# Mutations in a minibinder against thioredoxin

The target is thioredoxin from Coriobacteriales.

Target sequence: MHLRELAPGEQLEDIIASSPLALLQFGTQSCAPCGALHQKIDSWLDEREKTPGHLPLAAVYISLDEHPALAAQADVLSAPTLRFYAEGQLWAEAKGYFSLEAFLGRAERAEQILQEGTASQTR

Starting binder sequence: SKSKREREMRALRRDIRKLEKIIAIVERKIEKLAGMPGEELGKNMPIYDNHKGSFKSFKKNLAKLKAQL

Here is the predicted structure of the unmutated complex.
């Protein structure tokens, strides 16, 4: 599994609403760390896919070069920017220079909380 | 239709103004970091480089949006 590119005309709000979990990476071609970050996220997605019990996750890469209005529309001030959504709500954001490990830990905790809430509602 | 075009142009102008504000914010962050003593700037070099990259990319994006006016 890997981050797929945002399609022309595709709306971020639709992606966020379409899956219980969504991971977005905003990047640019001038962003030196964006390539390595992308590869590390793809590796995490691969390991996640091999582990049973995870909720569906939409994982999308947004090229700000290919979508020039999106920095303004999504309030993105820097590349790279990561956002993680659970049930349409923003649970984690990392901007500029950050620990990917810390961000992914927050994303995993958000999934755990959501699964605990869903289990109590399925009775 | 004429009202659809008017809505699209208002949205475009709004996106332009917001991107200009974002660029100004990024520029101020660059100026603040560039004004640090050399040892302190060195510790913040990855953040400084990220802001310079973002500034360059957002300036290109602004030109693309303005070309649609």

All structures and binding effects described here are computed predictions, not experimental measurements.

## D15W, L19A and L65K

Mutant D15W/L19A/L65K has far lower predicted affinity than the parent sequence, which is retained. In the parent, D15 on helix 1 hydrogen-bonds to target Q73, L19 grazes the surface, and L65 on helix 2 rests against target P68 and A69. The mutant cannot be placed reliably. Losing both a polar anchor and nonpolar cover may be responsible.

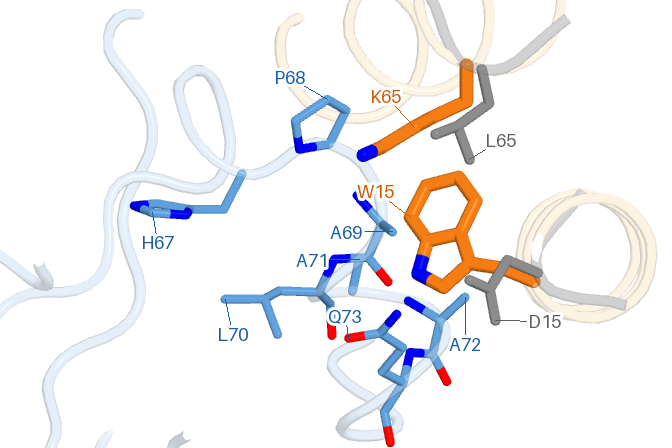
D15W and L65K overlaid on the parent pose near target P68, A69 and Q73, with old side chains gray, new ones orange and target residues blue. Dashes in these pictures mark polar contacts in a single prediction; only those that persist from model to model count as bonds in the text.

## S3A and N61F

Following S3A and N61F, the complex is predicted to be far less stable. Binder S3 has no persistent target contact, whereas N61 on helix 2 hydrogen-bonds to the backbone of target L64 and touches target P68. Phenylalanine cannot form that bond, making N61F the likelier cause, although the mutant's binding mode is unresolved.

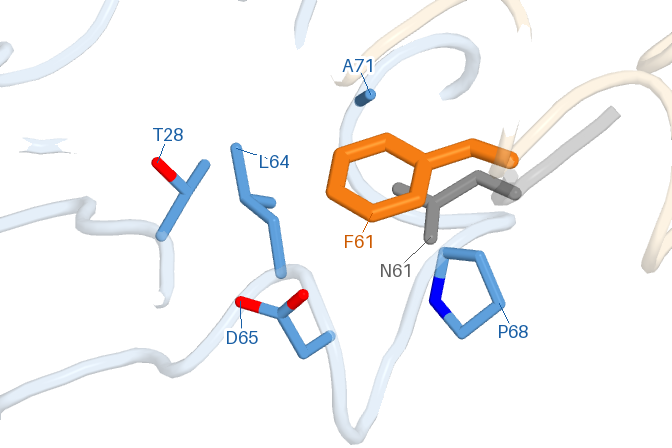
N61F beside target L64, D65 and P68.

## K18R and S54Q

The K18R/S54Q mutant's modelled binding underperforms the parent sequence. On helix 1, K18 forms a salt bridge with target D75 and a hydrogen bond to the backbone of target A72. R18 still touches A72 but loses both polar interactions, suggesting that positive charge alone is insufficient.

On helix 2, Q54 keeps serine's bond to the backbone of target A79 and adds contact with target S78. Nearby, however, binder P46 loses target Y97, and binder N50 loses its bond to the backbone of target G96.

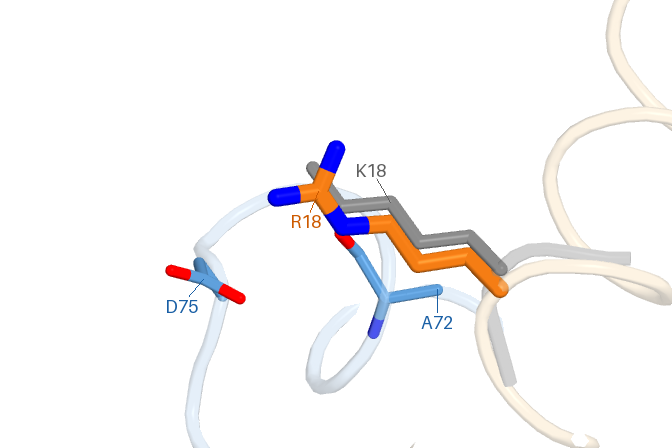
K18R beside target A72 and D75.

## K18Q, I22A and F58Y

Mutant K18Q/I22A/F58Y has much lower computed affinity than the parent sequence. In the parent, I22 and F58 converge from different helices on target L77, and F58 also meets target L64 and A71. No dependable arrangement emerges for the mutant. Shortening I22 and adding a hydroxyl to F58 plausibly disrupt this hydrophobic cluster, while neutral Q18 cannot keep the salt bridge.

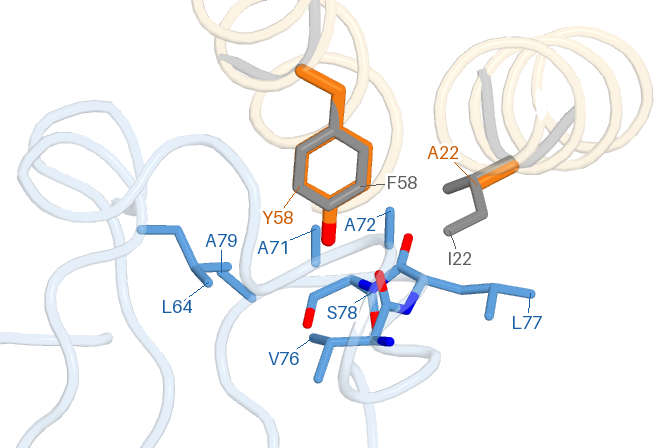
F58Y and I22A overlaid on the parent pose near target L64, A71, V76 and L77.

## L19F and F58L

Following L19F and F58L, the modelled complex is much less stable. Binder L19 only skims target P68, A71 and A72, so the pair puts an aromatic ring at a marginal contact and removes the one against target L77. The new ring probably cannot replace the old, but the mutant's placement is too uncertain to confirm this.

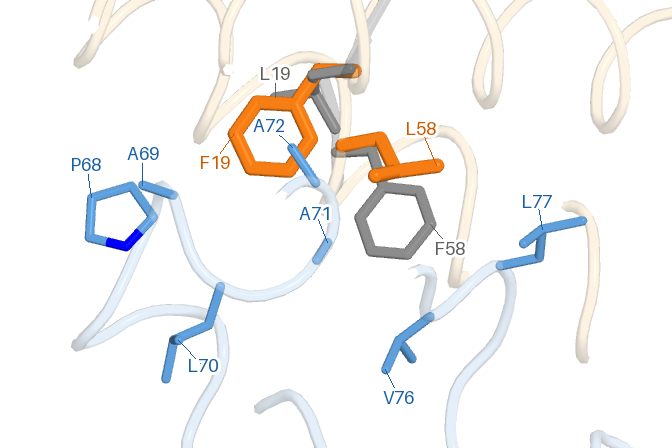
F58L and L19F overlaid on the parent pose near target P68, A71, A72 and L77.

## N50F and N61V

The N50F/N61V mutant's predicted binding falls far short of the parent sequence. Both helix 2 asparagines hydrogen-bond to the target backbone, N50 at G96 and N61 at L64. Hydrophobic side chains cannot make these bonds, which may explain why the mutant finds no well-defined position.

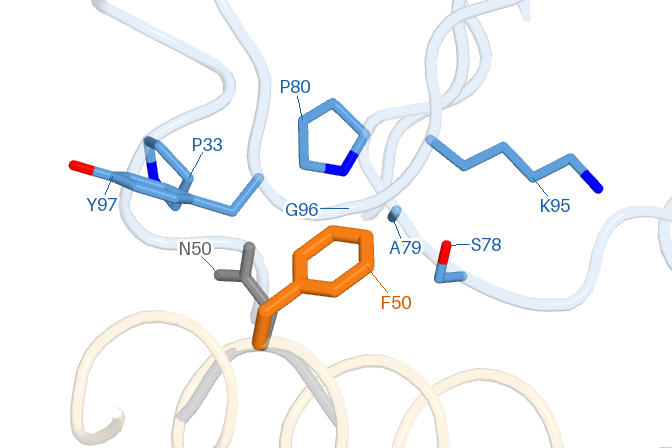
N50F overlaid on the parent pose near target A79, P80, G96 and Y97.

## L19A, I22A and P46F

Mutant L19A/I22A/P46F has far lower expected affinity than the parent sequence. In the parent, I22 contacts target L77, and P46 on helix 2 lies against target Y97. The alanines strip nonpolar bulk from helix 1, while phenylalanine replaces a compact, rigid residue. Either change could matter, and no trustworthy complex is available to distinguish them.

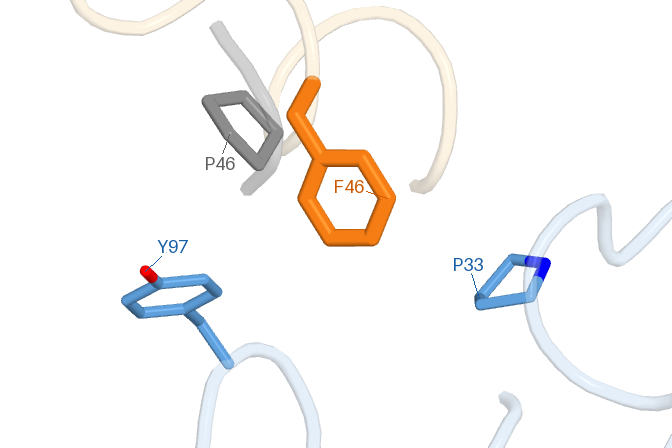
P46F beside target P33 and Y97.

## E8N, K43R and S57I

Following E8N, K43R and S57I, the complex is predicted to be more stable, and all three mutations enter the parent sequence. Binder positions 8 and 43 make no lasting target contact before or after. On helix 2, I57 gives up serine's hydrogen bond to target S30, keeps contact with target T28 and extends to target D65.

Added packing by the larger side chain is a plausible benefit, though S57I is not tested alone. The contacts explain the gain only partly, since binder P46 leaves target Y97, and binder N50 and S54 lose their backbone partners at target G96 and A79.

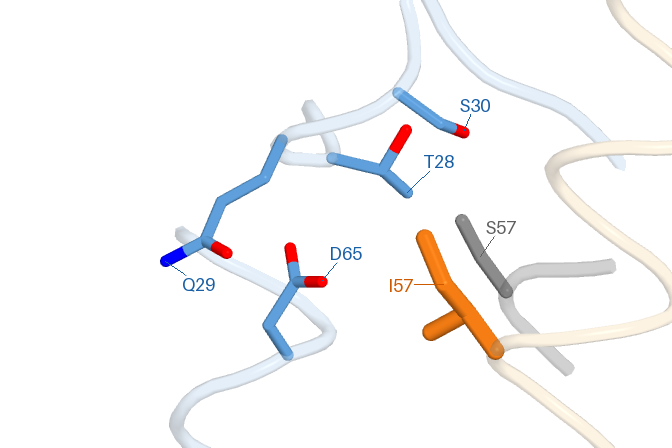
S57I beside target T28, S30 and D65.

## I47L and L65R

The I47L/L65R mutant's computed binding greatly underperforms the new parent sequence. In the parent, I47 meets target Y97, and L65 covers target P68 and A69. The mutant's contacts cannot be assigned. As with L65K, a charged side chain may suit this nonpolar patch poorly, although the altered branching at position 47 could also contribute.

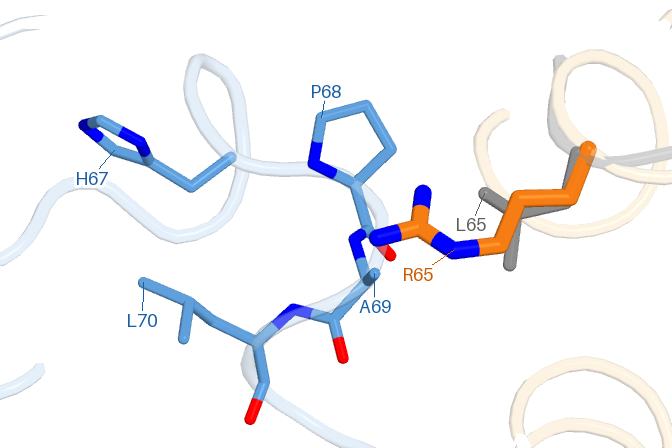
L65R overlaid on the parent pose near target P68 and A69.

## L19V, V26A and N50D

Mutant L19V/V26A/N50D has much lower predicted affinity than the parent sequence. In the current parent, N50 hydrogen-bonds to the backbone of target A79, while L19 and V26 on helix 1 only brush the target. Aspartate adds charge and lacks asparagine's donor group, and the smaller helix 1 residues may loosen the binder's own packing. Both explanations are tentative because the mutant has no clear binding mode.

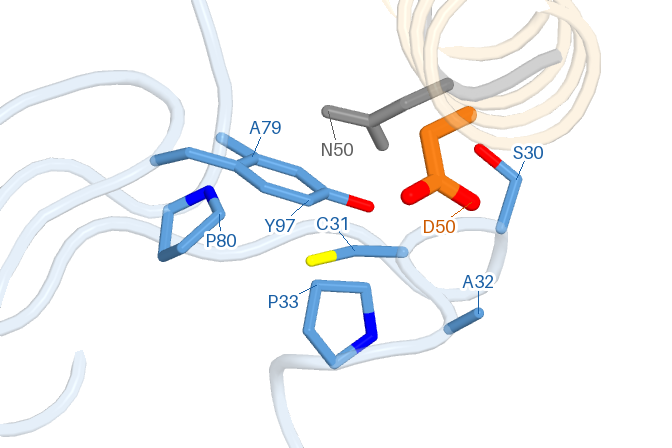
N50D overlaid on the parent pose near target P33, A79, P80 and Y97.

## D15G and K64R

Following D15G and K64R, the computed complex is far less stable. In the parent, D15 bonds to target Q73, and K64 on helix 2 lies against target P68. Glycine removes the bonding side chain and tends to destabilize helices, but without a reliable mutant structure an effect of arginine cannot be excluded.

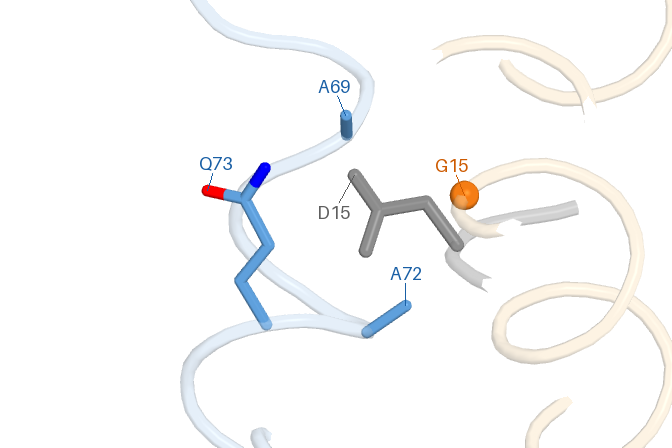
D15G beside target A69, A72 and Q73.

## L19I and I57M

The L19I/I57M mutant's modelled binding is far weaker than that of the parent sequence. Binder L19 makes only glancing contact, and I57 sits against target T28 and D65. Both mutations preserve hydrophobicity, yet the mutant cannot be positioned with confidence. Side-chain shape may matter, but the contacts do not explain so large a loss.

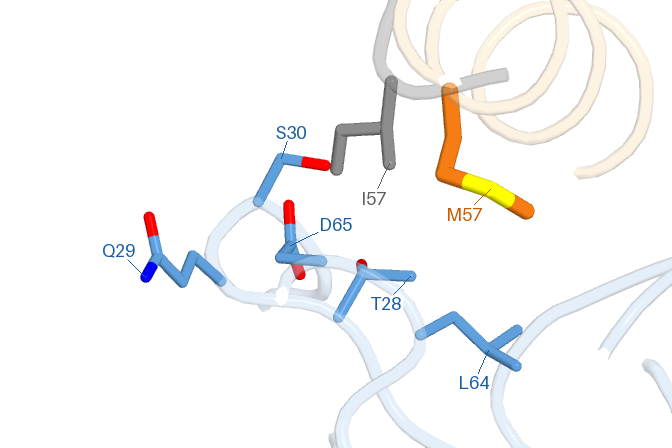
I57M beside target T28, S30 and D65.

## D15I and I22Y

Mutant D15I/I22Y has far lower computed affinity than the parent sequence. Isoleucine cannot reproduce the hydrogen bond from binder D15 to target Q73, and tyrosine brings a larger, partly polar ring to where I22 meets target L77. Lost bonding and crowding are both plausible, though the mutant's geometry is undetermined.

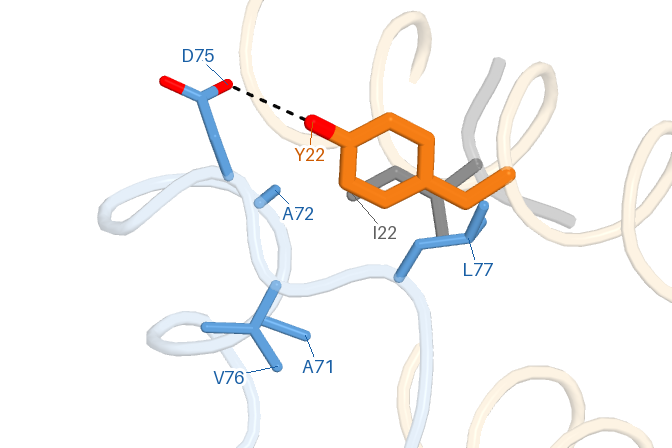
I22Y beside target A72, D75, V76 and L77.

## K18N, I22V and N61M

Following K18N, I22V and N61M, the complex is expected to be much less stable. The mutations remove the charge that pairs with target D75, shorten the side chain against target L77 and eliminate the amide that bonds to the backbone of target L64. No convincing arrangement results, perhaps because both binder helices lose support together.

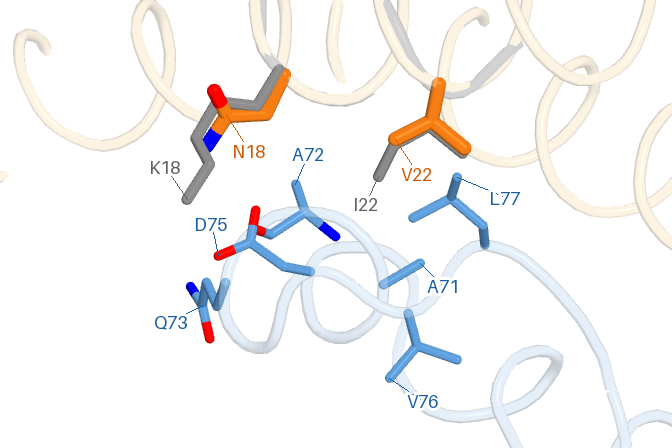
I22V and K18N overlaid on the parent pose near target A72, D75 and L77.

## G53F and S54T

The G53F/S54T mutant's predicted binding far outperforms the parent sequence, and both mutations are carried forward. Previously, these helix 2 positions hardly reach the target. F53 now lies against target T28 and C31, while T54 contacts target S78 and restores the hydrogen bond to the backbone of target A79. The ring probably fills space left empty by glycine, and threonine combines a hydroxyl with extra packing surface, but their contributions are not separated.

Elsewhere, binder D15, P46 and N50 gain contact with target A69, Y97 and G96, respectively. Binder I25 loses target L77, I57 loses target D65, and F58 loses target L64, suggesting a modest resettling of the interface.

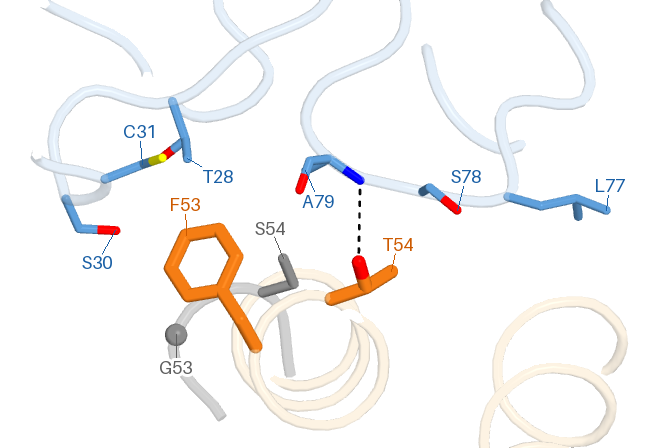
S54T and G53F beside target T28, C31, S78 and A79.

## D15A and P46K

Mutant D15A/P46K has lower predicted affinity than the updated parent sequence. Binder A15 loses the hydrogen bond to target Q73 and only grazes target A69 and A72. K46 maintains contact with target Y97, and binder I22 gains target A72. The contacts point to position 15 as the likelier cause, although the mutations are not tested separately.

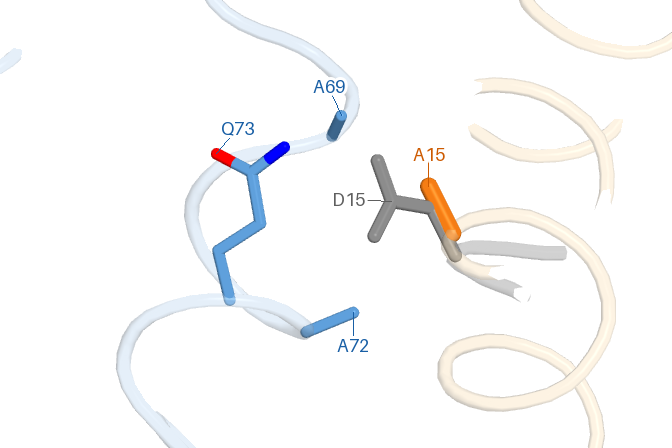
D15A beside target A69, A72 and Q73.

## T54S and L65F

Following T54S and L65F, the modelled complex is far less stable, and the parent sequence is kept. Serine removes a methyl group from the residue contacting target S78 and A79, while phenylalanine may fit target P68 and A69 less well than leucine. The mutant has no reliable placement. Earlier designs with S54 do, which casts suspicion on L65F, though those designs lack F53.

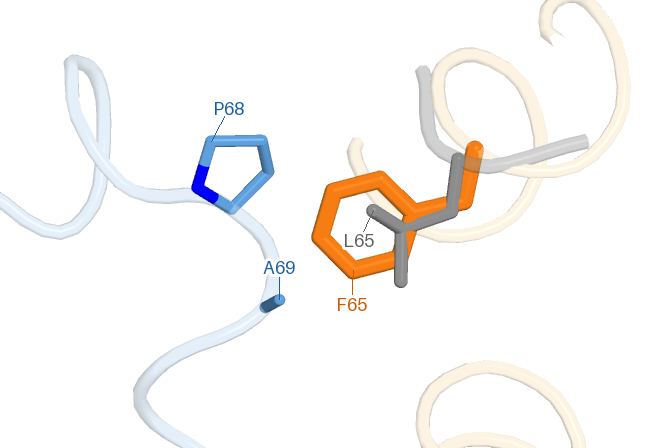
L65F overlaid on the parent pose near target P68 and A69.

## Final design

The best design carries E8N, K43R, G53F, S54T and S57I. Its predicted binding is far better than that of the starting sequence, and its interface is modelled with confidence.

Final binder sequence: SKSKRERNMRALRRDIRKLEKIIAIVERKIEKLAGMPGEELGRNMPIYDNHKFTFKIFKKNLAKLKAQL

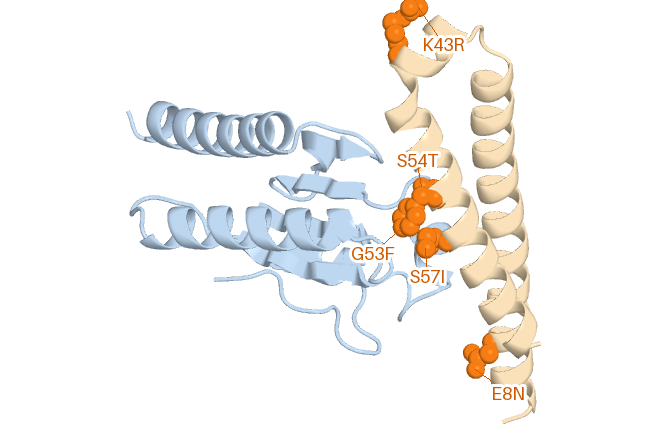
The final complex, with the target pale blue, the binder pale orange and side chains that differ from the start as orange spheres.

## What the predictions favor

The predictions favor closely fitted nonpolar side chains across this surface. Binder I22 and F58 share target L77, with F58 also reaching target A71 and V76. Binder L65 covers target P68 and A69, and binder P46 and I47 meet target Y97. The gains accompany added bulk on helix 2: an aromatic residue at 53 against target T28 and C31, threonine at 54 against target S78, and isoleucine at 57 against target T28.

The favored polar residues have specific partners. Binder D15 bonds to target Q73, and binder K18 pairs with target D75. The target backbone at A72, A79 and D65 is engaged by binder K18, N50 with T54, and K64, respectively. Binder N61 is also worth keeping, although in the final complex it only rests against target P68.

The predictions disfavor mutants that replace these polar residues with hydrophobic ones, resize binder L19, I22 or F58, or put a charge or aromatic ring at binder position 65. Even conservative exchanges such as K18R and I57M appear in mutants with weaker predicted binding. Because every mutant combines mutations, each single-position preference remains an inference.